Scientist: The target is an HTH hxlR-type domain-containing protein from Ferroplasma, possibly just one domain of it.

Target sequence: MELSKILSQKHAISVLLFLSERGSVKQNELLEVIPSNLTIEKLSNSLKEAGLINITHQMMGRKIFIYSLSERGHVVALKLKEMLEAAEGIYSEKNIQEVPLNHDSQFRNLSIHGSLNALDDHIAINEINWDRSGNDRVVFVYVKLNGNNIIRLWCEVDNTYECVHTQYAWSLPDVQAMVQHQVLKVNIRKIN

Starting minibinder: QDEHLELDEDILPVLKALIRVLRERSRVYGHLTPEQRRRLANYIYFRLQEFFREYDEAERRQQ

In silico complex, binder last:
């Protein structure tokens, strides 16, 4: 069964994340995630067959099932957790305390330079007072595709895929349209 | 061939599952505007594309 089909099952991701946090658990602890023993049995067998979890048992008066992540399951769960945390970090104004009257947002010095065009492969960003001497600059963030159609945003001034400029770009609605256009352009070339 | 299009359709159910997890577990998600939620979903979608491509590549190299 393909990994995408496994992960799309109801509760599959929640169980993987739960096991990543708790380690080994008994079946009654999985009821915190899935309120049905029948559903736990079906899903856990699917995850075991996919190589993502281990199921063992012990006899302690009754048969007790013990669930844990496999090595592959740990890798998958970590990647999913990183995606969720990164996504929340982009919009986590409440975790940063949005209150300051002086506008202390990490994006307070950034704005779009000019207009966004979905056909472009870059975003131009104004950064005011970038050197703390009152000087402004324009920072280019480029849409990059590798040979596997993985899309990343590259900051030219920081020489990195992960900085405040790329995080800002990801927060913009029109940037997502640009990214989708670049994906379609690459796919058309590879199909033909 | 249309391999990329098939991967996109396989990714959408996983994206829906991840959004369900966010809705249930994240305090931040409940306070996002519909526009912010759409942007978040698109961000996760492209991160999933990267994840599945890397996973499939690793599986092919292990044989």

Where is the site?

Colleague: Mostly on target helices, along a hydrophobic surface running from Leu3 and Ile13 through Met83 and Leu84 to Tyr91. Two binder helices and their connecting loop cover it. All structures and binding outcomes here are computed, not measured.

Scientist: Binder Arg39 touches target Pro173 and Gln176, with a backbone hydrogen bond to the latter. True or false: R39Q strengthens binding.

Colleague: False; predicted binding is essentially unchanged. Gln39 still touches Gln176 and hydrogen-bonds to target Tyr91, perhaps trading one polar contact for another. We keep the starting design.

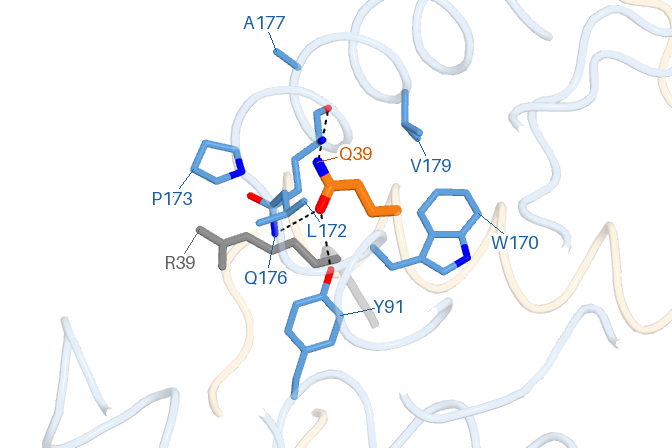
R39Q near target Tyr91, Pro173 and Gln176, with the old side chain gray, the new one orange and target residues blue. Dashes in these pictures mark polar contacts in a single prediction; the description keeps to bonds found in a majority of the models.

Scientist: Binder Asp10 sits near the like charge of target Glu2. Is D10K bad news?

Colleague: No, the prediction is neutral. Lys10 forms a salt bridge with Glu2, but the pose shifts and binder Phe52 loses target Leu7, possibly cancelling any benefit. We leave it out.

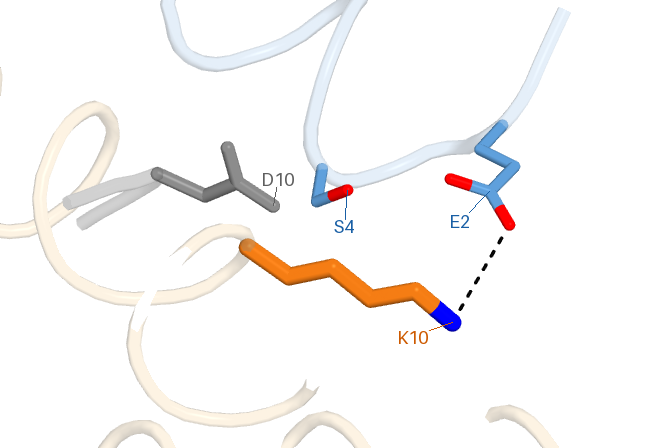
D10K beside target Glu2 and Ser4.

Scientist: Binder Gln1 grazes target Ile191, while Tyr55 rests against target Leu3, Arg72 and Val76. What's the verdict on Q1E with Y55L?

Colleague: Neutral, with similar predicted binding, so neither stays. Glu1 has no lasting contact and the smaller Leu55 keeps only Leu3, suggesting that the ring's wider reach is dispensable in this mutant.

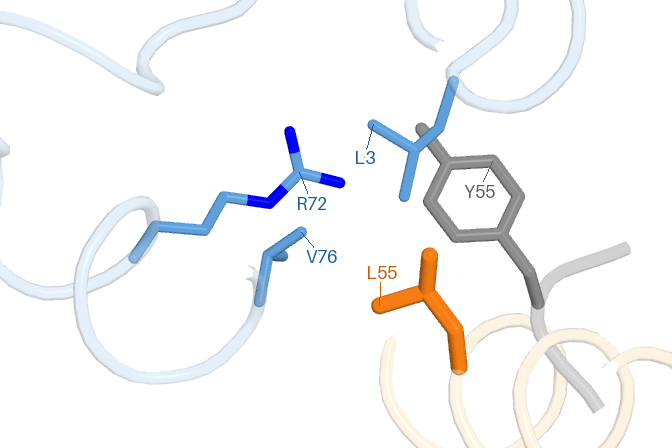
Y55L with target Leu3, Arg72 and Val76.

Scientist: Binder Arg25 brushes target Ser14, Leu17 and Glu21, and Leu40 lies against target Ala87 and Tyr91. Does R25Y with L40Y bring stronger binding?

Colleague: No, predicted binding weakens sharply, and both are dropped. The mutant cannot be placed reliably. Losing a positive charge near Glu21 or crowding Ala87 with a ring could each be responsible.

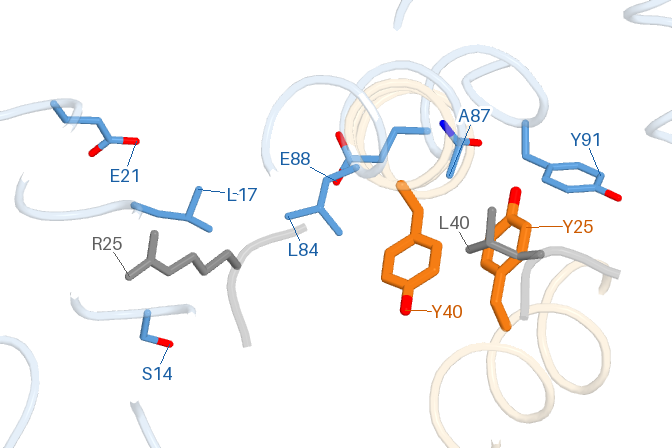
R25Y and L40Y amid target Leu17, Glu21, Ala87 and Tyr91.

Scientist: Binder Ala17 lightly touches target Leu7, Ser8 and Ile13. Evaluate A17S together with R25L: better, worse or equivalent?

Colleague: A far worse binder in the prediction, with an uncertain pose, so we discard it. Losing Arg25 is again a suspect, although serine's hydroxyl may also suit those hydrophobic neighbours poorly.

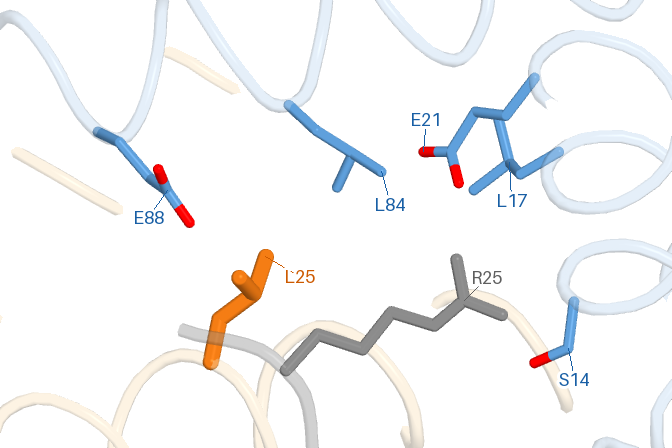
R25L near target Ser14, Leu17 and Glu21.

Scientist: Binder His4 contacts target Val183 and Asn187, and Arg47 leans on target Met83. Would I regret ordering H4L with R47H?

Colleague: Probably; modelled binding gets worse, so we pass. Leu4 makes no stable contact. His47 still reaches Met83, but the pose moves and binder Phe51 loses that methionine. Thinner packing may explain the decline, though neither mutation can be singled out.

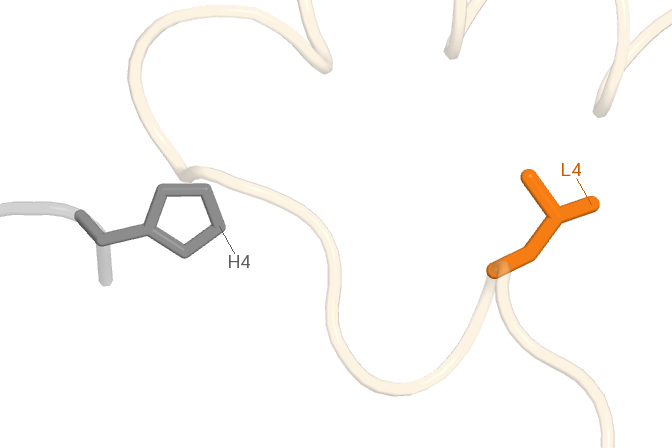
H4L, with no target residue close enough to draw.

Scientist: Binder Glu50 has no regular partner on the target. True or false: E50H strengthens binding.

Colleague: False; computed binding is about the same. Histidine finds no partner either, which probably explains the indifference. Glu50 stays.

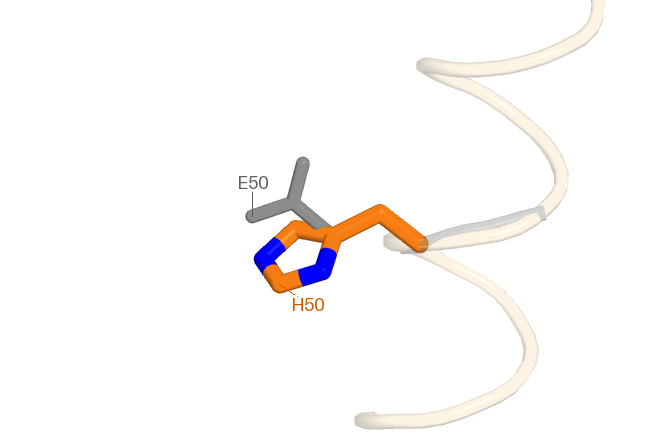
E50H, with no target residue in range.

Scientist: Binder Phe52 sits against target Leu3, Ser4 and Leu7, while Glu54 has no steady contact. Is F52I with E54N bad news?

Colleague: No, good news: predicted binding rises, making this the best design so far. Ile52 keeps Leu3 and Ser4, and Asn54 stays unengaged. The pose shifts, bringing binder Leu18 onto target Met83 and letting binder Asp56 hydrogen-bond to the backbone of Leu3, albeit near the like charge of target Glu2. A smaller hydrophobic side chain may let the helices settle better, but the credit belongs to the pair.

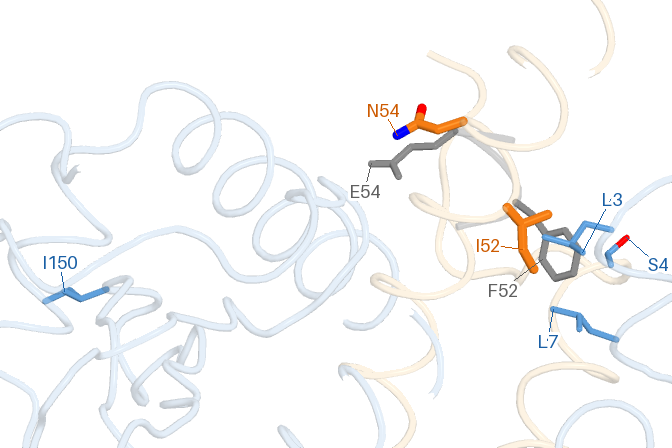
F52I and E54N with target Leu3, Ser4, Leu7 and Ile150.

Scientist: Building on that, binder Leu22 touches target Leu84. What's the verdict on L22F?

Colleague: Favourable: predicted binding improves, so it joins the best design so far. Phe22 keeps Leu84 and extends to target Ala87 and Glu88, while binder Arg27 gains a backbone hydrogen bond to Glu88. The broad ring probably covers surface that leucine left open.

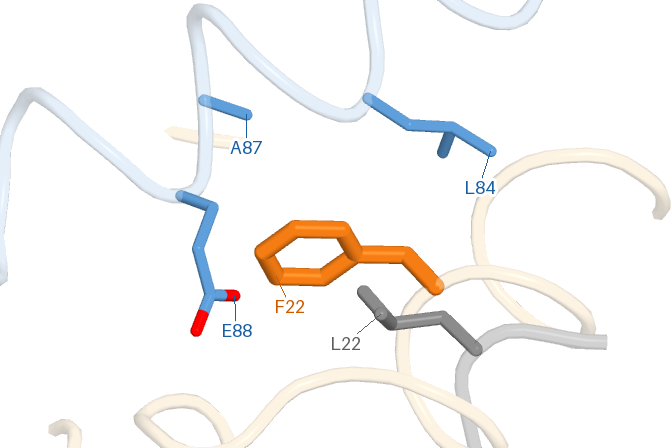
L22F against target Leu84, Ala87 and Glu88.

Scientist: Binder Leu15 has no consistent target contact, and Leu48 meets target Met83. Does L15A with L48K bind more strongly than the best design so far?

Colleague: No, it is predicted to be much weaker, with no trustworthy pose, and both leucines stay. Lysine may force a charge into a hydrophobic patch, or alanine may loosen the binder's own fold.

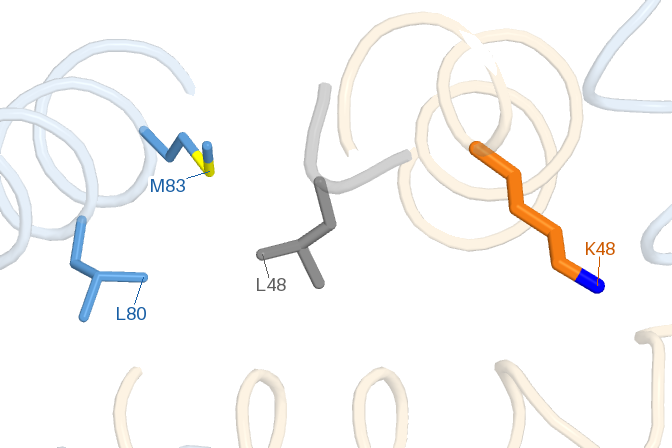
L48K beside target Leu80 and Met83.

Scientist: Binder Thr33, in the connecting loop, makes no firm target contact. How would you rate T33S?

Colleague: Equivalent in the prediction, so it isn't adopted. Serine doesn't engage the target either, and the missing methyl group seems unimportant.

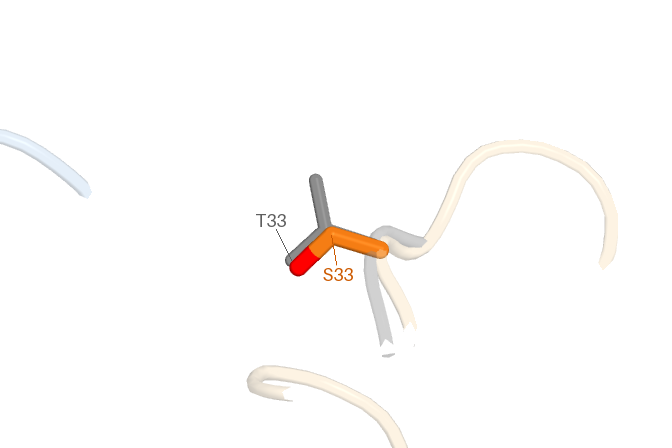
T33S, with no target residue near enough to show.

Scientist: Binder Leu12, in the first helix, also lacks a steady partner. Would I regret ordering L12I?

Colleague: Not really; expected binding is about unchanged. Isoleucine is similarly sized and hydrophobic, and likewise holds no contact. We keep leucine.

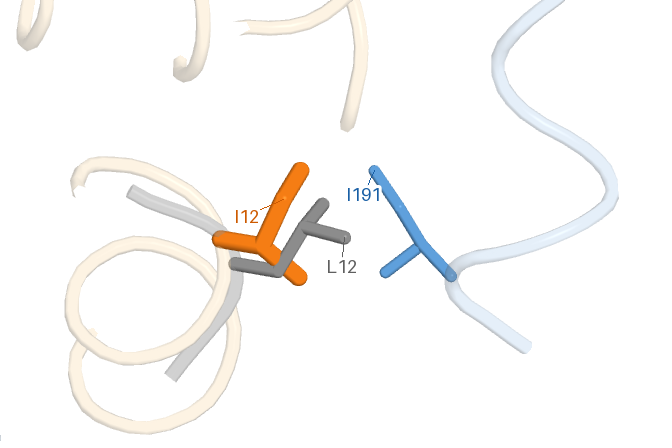
L12I with target Ile191.

Scientist: Binder Leu32 rests on target Tyr91, and Tyr55 now touches target Leu3 and Val76. True or false: L32Q with Y55W strengthens binding.

Colleague: False; predicted binding gets weaker, and neither is kept. Trp55 adds target Leu52, Arg72 and Val75, and binder Leu40 gains a backbone hydrogen bond to Tyr91, but Gln32 only skims that tyrosine. Lost hydrophobic cover may outweigh the additions, or tryptophan's bulk may unsettle the pose.

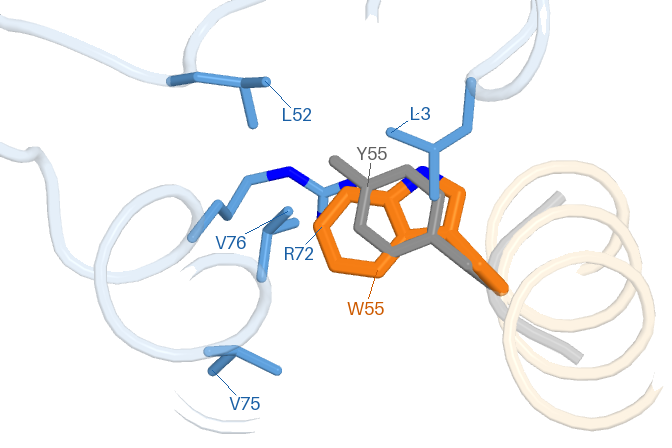
Y55W among target Leu3, Leu52, Arg72, Val75 and Val76.

Scientist: Binder Arg38 has no lasting hold on the target. Is R38W bad news?

Colleague: No, it's predicted to be neutral. Even tryptophan's large ring finds no stable contact, so it presumably adds little. Arg38 remains.

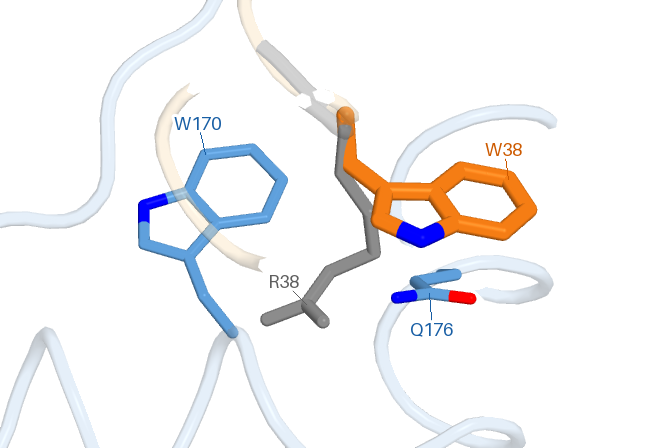
R38W with target Trp170 and Gln176.

Scientist: In the best design so far, binder Arg25 lies along target Leu17 and forms a salt bridge with target Glu21. What's the verdict on R25M?

Colleague: Strongly unfavourable: predicted binding is far weaker and the pose becomes unreliable. Methionine is long and flexible but uncharged, so the lost charge is the likely cause. That also fits the tyrosine and leucine mutants, although only this one isolates the position.

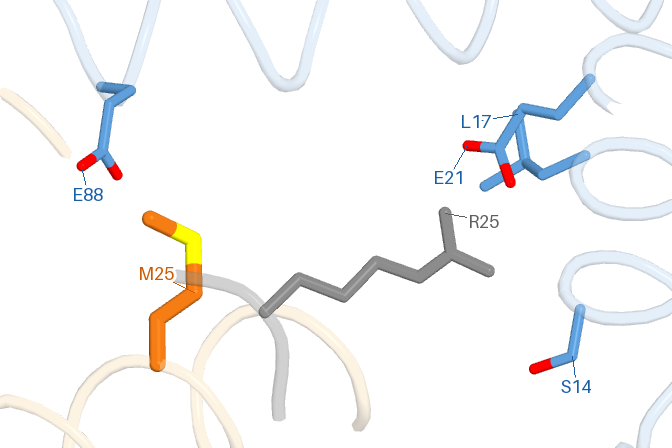
R25M near target Ser14, Leu17, Glu21 and Glu88.

Scientist: Which design comes out on top?

Colleague: The one carrying L22F, F52I and E54N. It has a confidently modelled interface and is predicted to bind better than the start.

Final sequence: QDEHLELDEDILPVLKALIRVFRERSRVYGHLTPEQRRRLANYIYFRLQEFIRNYDEAERRQQ

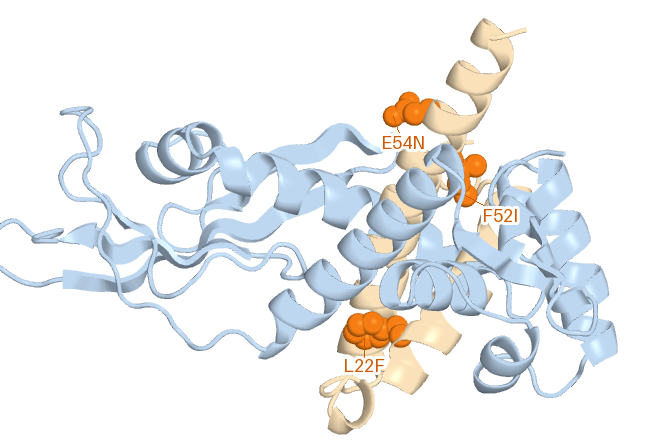
The final complex, with the target pale blue, the binder pale orange and the mutated side chains as orange spheres.

Scientist: So what does this target want from a binder?

Colleague: The predictions favor a hydrophobic face with polar anchors at its edges. The clearest preferences are binder Arg25, whose charge reaches target Glu21, and an aromatic Phe22 spanning target Leu84, Ala87 and Glu88. They also favor the smaller Ile52 against target Leu3, at least alongside Asn54.

Binder Val14, Leu18, Val21, Tyr43 and Phe51 supply much of the remaining packing, Ser26 hydrogen-bonds to target Glu88, and Glu59 pairs with target Arg72, though none of these was varied. Paired mutations tentatively support keeping binder Arg47 and Leu48 by target Met83, Leu32 by target Tyr91, and Leu40 by target Ala87.

Above all, the predictions argue against removing Arg25, and more cautiously against putting charged or polar groups into the hydrophobic contacts. Changes at binder positions 12, 33, 38 and 50 offer little, and an extra salt bridge or a larger ring does not guarantee better predicted binding.